Reading a nanobody interface on a DUF1127 protein

The starting design is a nanobody that sets all three binding loops against a mostly helical surface of its target, a DUF1127 domain-containing protein from Alphaproteobacteria. Every structure and outcome here is computed, and none has been confirmed by experiment.

Target sequence: MATSIDTRRSAAAVLGEDLSAAVYAAMQRIANYRTYRRTVNELSQLSTHDLADLGLHRSEILRVAHETVYGHRS

Starting design: DVQLVESGGGLVQPGGSLRLSCAASGFVNEILIMGWFRQAPGKEREFIGAILRIGGKTYYAVSEKGRFTISRDNSKNTLYLQMNSLRPEDTAVYYCAALGSLFIKRLPRGEADYWGQGTLVTVSS

Computed backbone of the complex, before any changes:
Amino acid sequence: MATSIDTRRSAAAVLGEDLSAAVYAAMQRIANYRTYRRTVNELSQLSTHDLADLGLHRSEILRVAHETVYGHRS
Amino acid sequence: DVQLVESGGGLVQPGGSLRLSCAASGFVNEILIMGWFRQAPGKEREFIGAILRIGGKTYYAVSEKGRFTISRDNSKNTLYLQMNSLRPEDTAVYYCAALGSLFIKRLPRGEADYWGQGTLVTVSS
């Protein structure tokens, strides 16, 4: 995602359109973080056997949760 | 907030094949499980199967006989249902569903966080 925190014009007449895009992006960031935390919590509650069924070792939980939510491949 | 839109339904002859698609939009990274259901006229909605986002493991309803294959294209946030050897009994509205958790057992119980509008599949008798 090319997140550009631009210098936005603060004129009241233009703010409504720009604000809706900014609010949506912020909501998406919050949703991503909540999903990441939930995924870590749910994976951490699984037994080693259940993790292996998903193809995971316990040491990979944080990395996999991050990749799942954020698609991490710089 | 997530929206699911199914497509690919239509009229097909017995013995034919059809591939359904379900496109997810909105906060799609919230989705951890996607699955398919169907509802024939006058019948209860029936779970077909699901796929986990983590690991890609698929689950199919016990009644499923191997004619259907579920897959997902992670780059497009799209779920697919490949249906082969279609029979008139497969005539139904097919629904896409999604869960924001790993509790896959909710799907066979008919529970989901998000539902699509459905796509009609008709198999001529």

Residues are numbered sequentially along each chain, without an antibody numbering scheme. In the binder's CDR1, F27 lies against target Y24, M27, Q28 and A31, while N29 hydrogen bonds to target N32. In CDR2, R53 bonds to the backbone of target T68, and I54 rests on target V64 and T68. In CDR3, the backbones of G100 and L102 bond to target R38 and E42 respectively, and L102 also nestles against target E42 and L43. This design is the first lead, and each candidate makes one swap in the current lead.

What does G55R do in CDR2? The modelled interaction gets stronger. The binder's glycine only grazes target L54, whereas arginine lies along target L56, bonds to the backbone of target G55 and forms a salt bridge with target E60. These gains apparently outweigh the like charge of nearby target R63 and the loss of binder N29's hydrogen bond. G55R is carried forward.

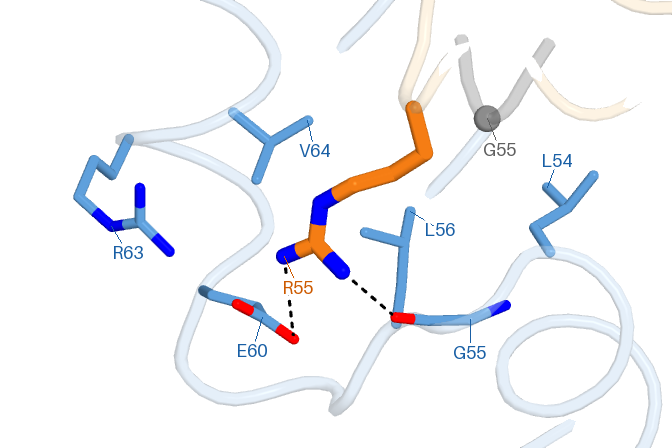
G55R, with the old residue in gray, the new one in orange and target residues including L56, E60 and R63 in blue. Dashes in these pictures mark polar contacts in a single prediction; the text goes by what most predictions agree on, which may be fewer bonds.

How does an aromatic ring fare there, with R55F? It underperforms the current lead in silico. Phenylalanine covers target L56 and V64, and binder N29 regains its bond, but the polar links to target G55 and E60 disappear. Nonpolar contact seems a poor substitute for positive charge here.

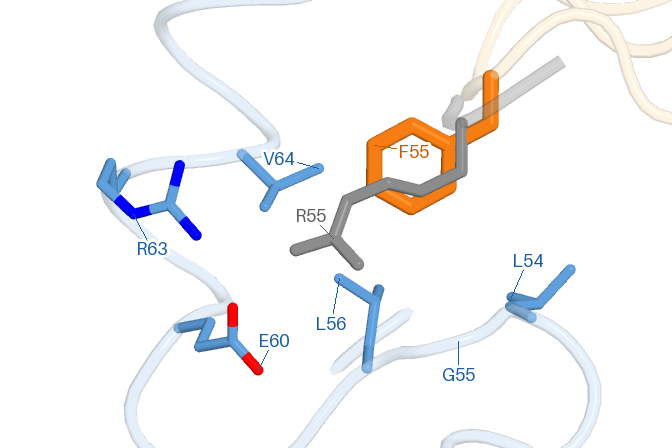
R55F beside target L56, E60 and V64.

What about R55K? The predicted interaction is about unchanged, so arginine stays. Lysine keeps only the contact with target L56, while binder L32 settles against target T35. This suggests that a long, positive side chain can serve without reproducing arginine's particular bonds.

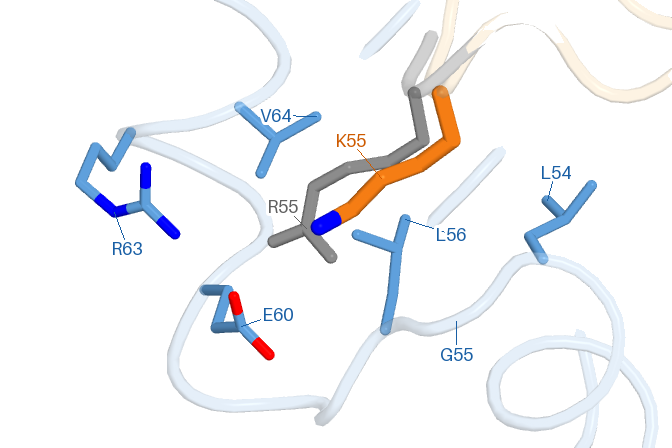
R55K near target G55, L56 and E60.

And R55L? This candidate is a poorer predicted binder. Its placement on the target is too uncertain for contacts to explain the result, although losing the positive charge fits the pattern at this position.

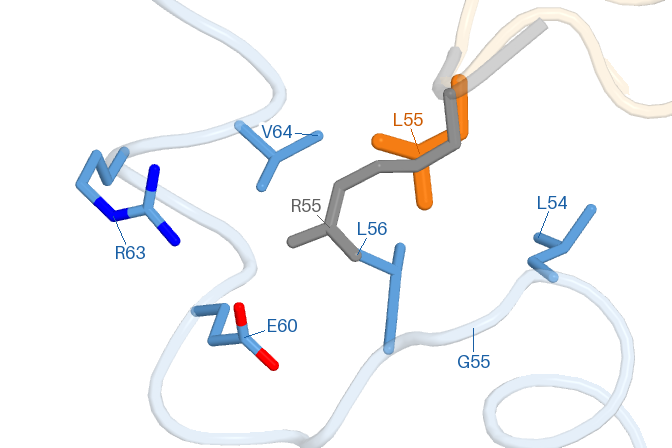
R55L with target L56, E60 and R63.

What happens with L32H in CDR1? The swap is computed to be unfavorable. Leucine only skims target T35, T39 and T68. Histidine sits against target T39 and hydrogen bonds to it, and binder N29 recovers its bond. These added contacts do not explain the decline, and leucine stays.

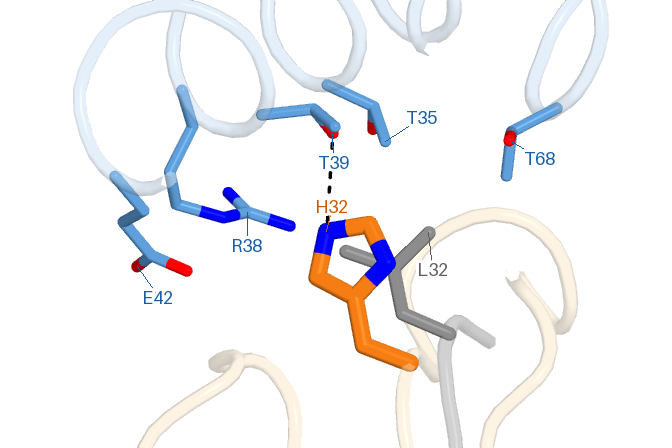
L32H among target T35, T39 and T68.

Does S101A in CDR3 change anything? The modelled interaction gets weaker. Serine and alanine both make only glancing contact with target R38 and E42, so no lost bond accounts for it. A hydroxyl may simply suit these charged surroundings better than a bare methyl group.

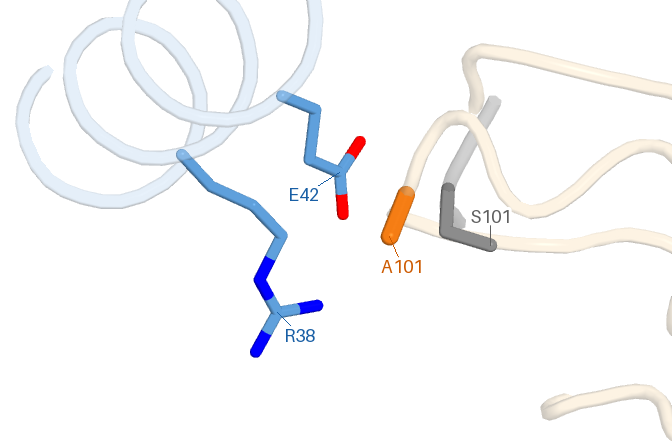
S101A next to target R38 and E42.

How does L102Y compare, one residue along? It underperforms in silico. Tyrosine keeps leucine's contact with target L43, reaches target T39, L54 and V64, and bonds to target T68. However, it gives up both the packing and the backbone hydrogen bond with target E42. Binder L32, I54 and Y59 gain contacts, though I54 leaves target L43. Losing the hold on target E42 may cost more than the wider reach returns.

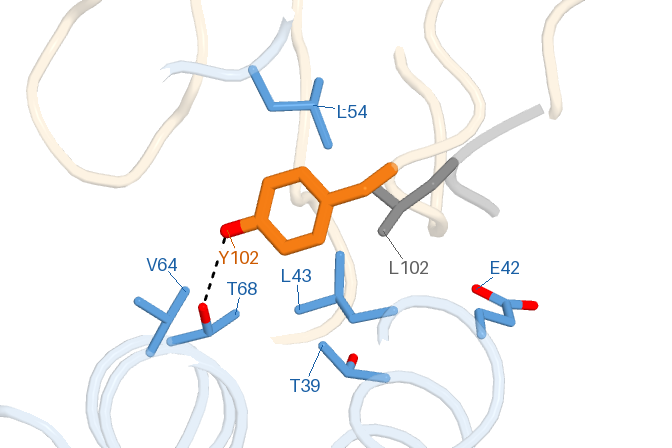
L102Y amid target T39, E42, L43 and T68.

What does the smaller side chain of L102V bring? A better predicted binder, which becomes the current lead. Valine preserves leucine's backbone bond to target E42 and its fit against target E42 and L43. Around it, binder S101 now bonds to target E42, binder F103 meets target L46, and binder N29 bonds to target N32 again. The benefit may lie in how the surrounding loop settles.

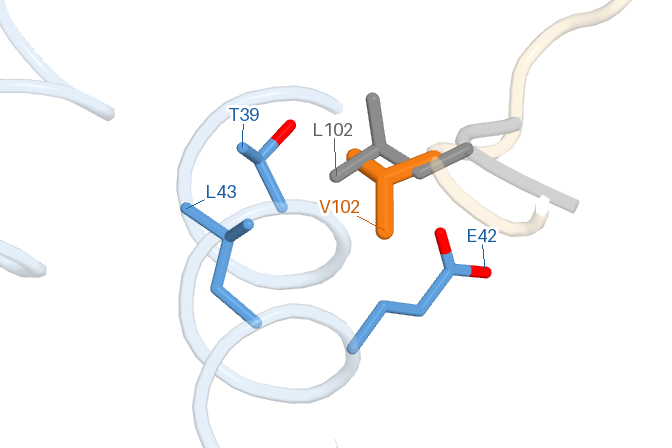
L102V beside target T39, E42 and L43.

What if that side chain grows, with V102W? The candidate outperforms the current lead in silico and replaces it. Tryptophan retains valine's contacts, extends over target T39 and V64, and hydrogen bonds to T39. Binder R55 gains a salt bridge with target E67 but leaves target L56, binder Y59 lies against target D53 and bonds to its backbone, and binder I54 parts from target L43. Unlike tyrosine, tryptophan adds surface while holding on to target E42, which plausibly explains the difference.

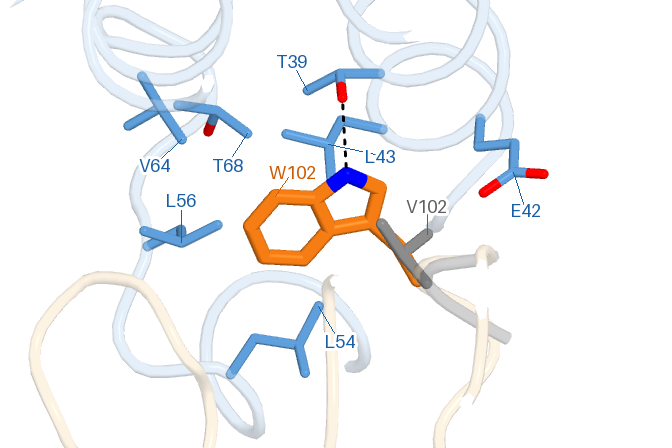
V102W among target T39, E42, L43 and V64.

Back in CDR1, what follows from N29G? The modelled interaction gets much weaker. Glycine has no amide side chain to bond with target N32 and finds no lasting contact. Binder F27 also loses target Y24 and Q28, and binder S101 loses its bond to target E42. Binder W102 picks up target T68, but the asparagine appears important for keeping CDR1 seated.

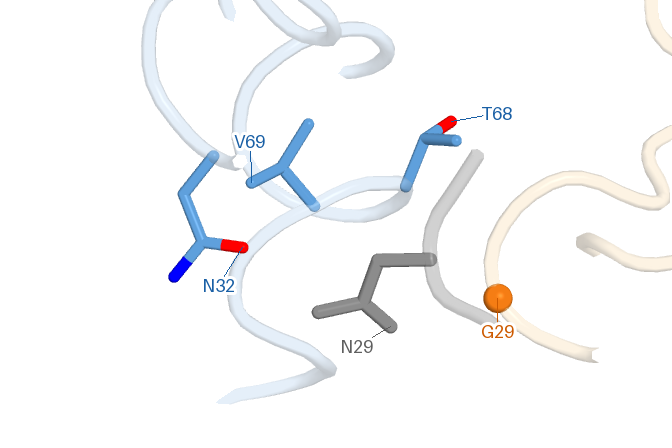
N29G with target N32, T68 and V69.

How does K57R play out in CDR2? It is computed to be unfavorable. Lysine bonds to the backbone of target D53. Arginine does too, adding a bond to the backbone of target A52 and contact with target L54 and G55. Yet binder Y59 and S101 lose their bonds to target D53 and E42, so the local gains may come at the expense of other positions.

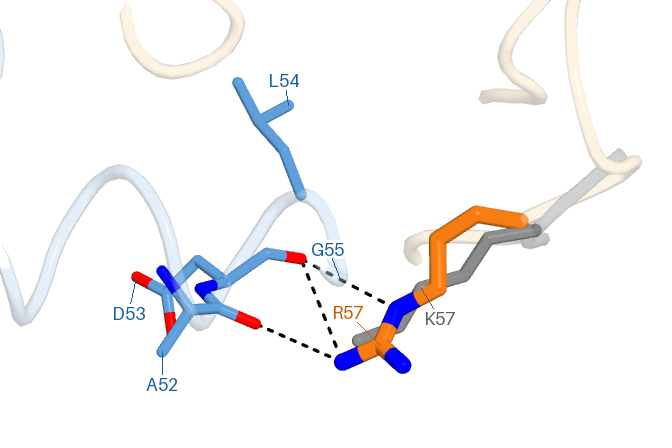
K57R alongside target A52, D53, L54 and G55.

What is the effect of I104P in CDR3? It yields a far poorer predicted binder. Both side chains touch target L54, but binder R55 trades its salt bridge with target E67 for a bond to the backbone of target G55. Binder Y59 no longer rests on target D53, and binder S101 loses its bond. Proline restricts the backbone and may reshape the loop enough to disturb these other contacts.

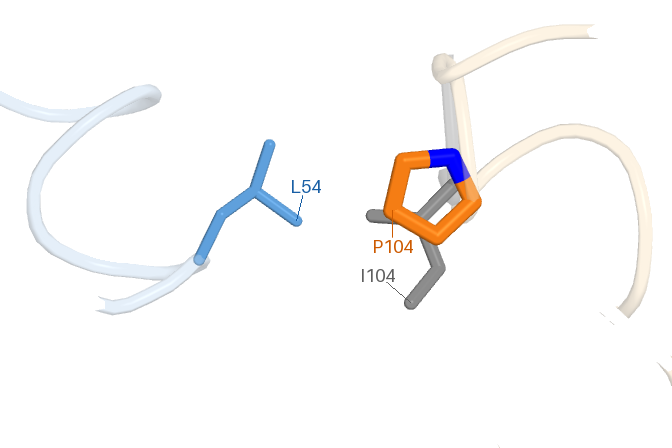
I104P next to target L54.

What comes of adding a side chain in CDR1, with G26M? The candidate underperforms by a wide margin in silico. Glycine just brushes target Y24, and methionine makes no consistent contact. The neighboring binder F27 loses target Y24 and Q28, while binder K57 exchanges its bond to target D53 for contact with target L54 and G55. The added side chain may shift how CDR1 meets the helix.

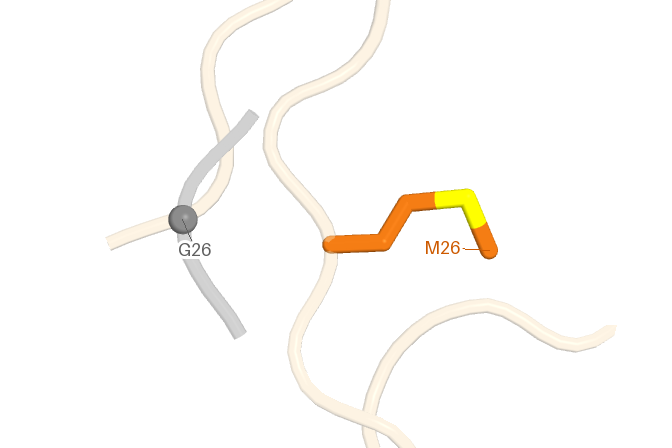
G26M, with the old binder laid onto the new pose.

Does the polar alternative, G26N, behave differently? It too is computed to be strongly unfavorable against the current lead. Asparagine finds no stable partner, binder F27 again loses target Y24 and Q28, and binder N29 loses its bond to target N32. Since polar and nonpolar replacements have similar effects, the loop probably depends on glycine's small size or backbone freedom.

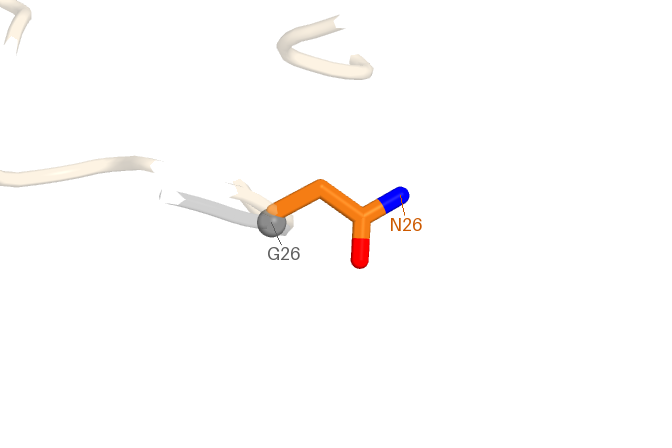
G26N, with the previous binder superimposed on the new pose.

What does reversing a CDR2 charge with R53E do? The modelled interaction becomes far weaker. Arginine donates a hydrogen bond to the backbone of target T68, which a negatively charged glutamate side chain cannot do. That explanation is tentative, because this candidate cannot be placed reliably on the target.

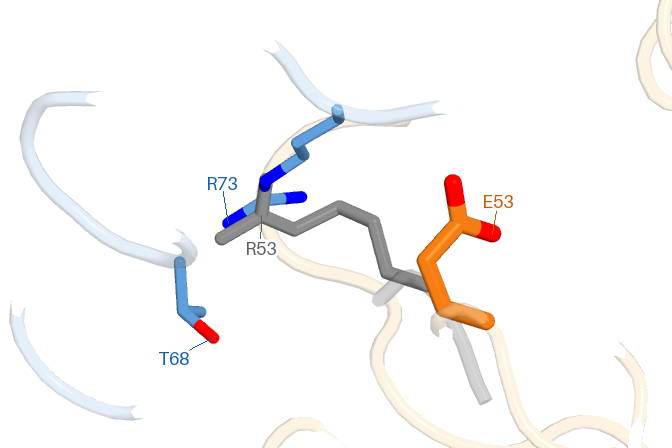
R53E near target T68 and R73.

How does K57Y compare with the current lead? It is a much poorer predicted binder. Tyrosine spreads across target D53, L54 and G55 but lacks lysine's bond to the D53 backbone, and binder Y59 loses its bond there too. Arginine and tyrosine both disturb Y59, suggesting that this target loop is better served by the slimmer lysine.

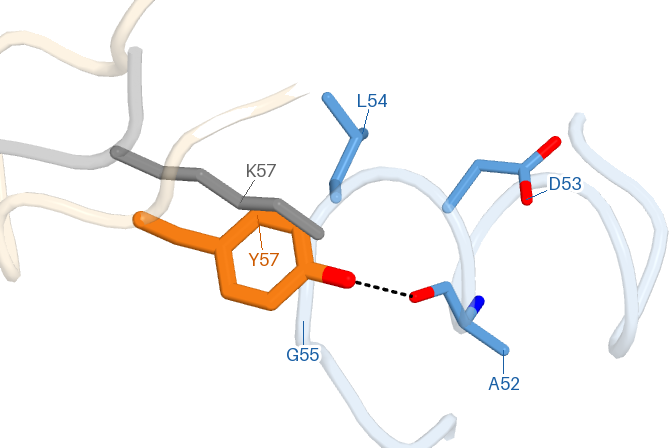
K57Y beside target D53, L54 and G55.

What about a smaller ring in CDR3, with W102H? It underperforms heavily in silico. Tryptophan's hydrogen bonds and broad contact with target T39, E42, L43 and V64 give way to a faint touch on E42. Binder K57, I104 and K105 also lose their links to target D53, L54 and D50 respectively. Given valine's showing, size alone is an unlikely cause, and the more polar histidine may fail to seat the loop against target E42 and L43.

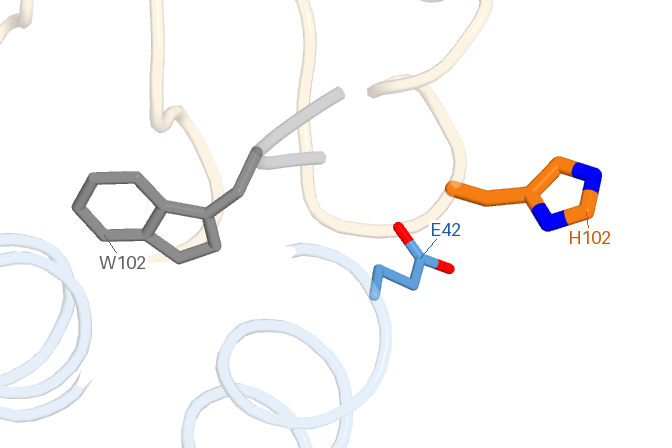
W102H near target E42, with the old binder laid onto the new pose.

What happens when K105S removes a CDR3 charge? The predicted interaction stays about level, and the current lead keeps its lysine. Serine gives up the salt bridge with target D50 and forms no lasting contact in its place. That bridge seems to contribute little, as is common when water competes for charged groups.

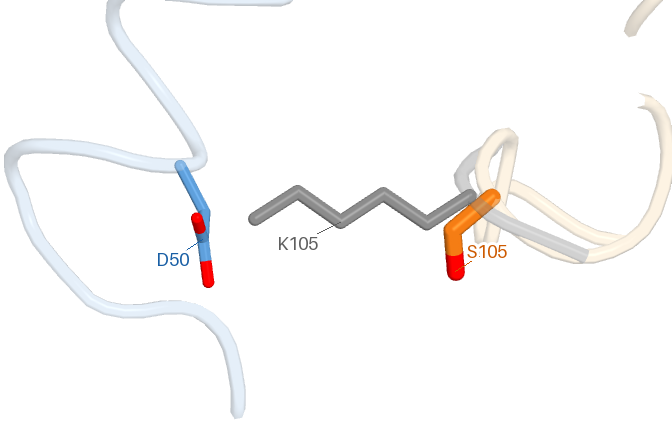
K105S next to target D50.

The best design overall carries G55R and L102W, the latter reached by way of valine. It is a far better predicted binder than the start, with moderate confidence in its modelled interface.

Final design: DVQLVESGGGLVQPGGSLRLSCAASGFVNEILIMGWFRQAPGKEREFIGAILRIRGKTYYAVSEKGRFTISRDNSKNTLYLQMNSLRPEDTAVYYCAALGSWFIKRLPRGEADYWGQGTLVTVSS

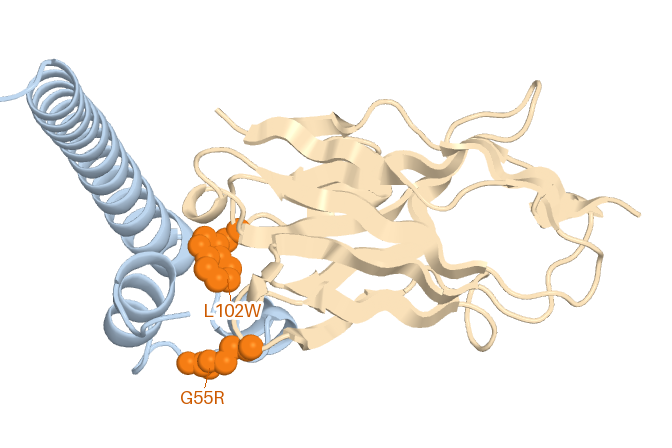
The whole final complex, with the target in pale blue, the binder in pale orange and the G55R and L102W side chains as orange spheres.

For this target, the predictions favor a CDR3 whose position 102 fits against target E42 and L43 while keeping its backbone bond to E42. Tryptophan does this best among the residues tried, also reaching target T39 and V64, with serine preferred at binder position 101 and isoleucine at 104. In CDR2, they favor arginine or lysine at 55, near target L56 and E60, along with R53 and K57 to donate hydrogen bonds to the target backbone. In CDR1, they favor glycine at 26 and asparagine at 29, which appear to keep binder F27 against the helix around target Y24 and Q28. The charge at binder position 105 looks dispensable.

On the binder, the predictions argue against hydrophobic residues at 55, a negative charge at 53, bulkier groups at 57, histidine at 32, tyrosine or histidine at 102, and proline at 104. They favor added contact mainly when the existing hold on target E42 and the D53 backbone survives it.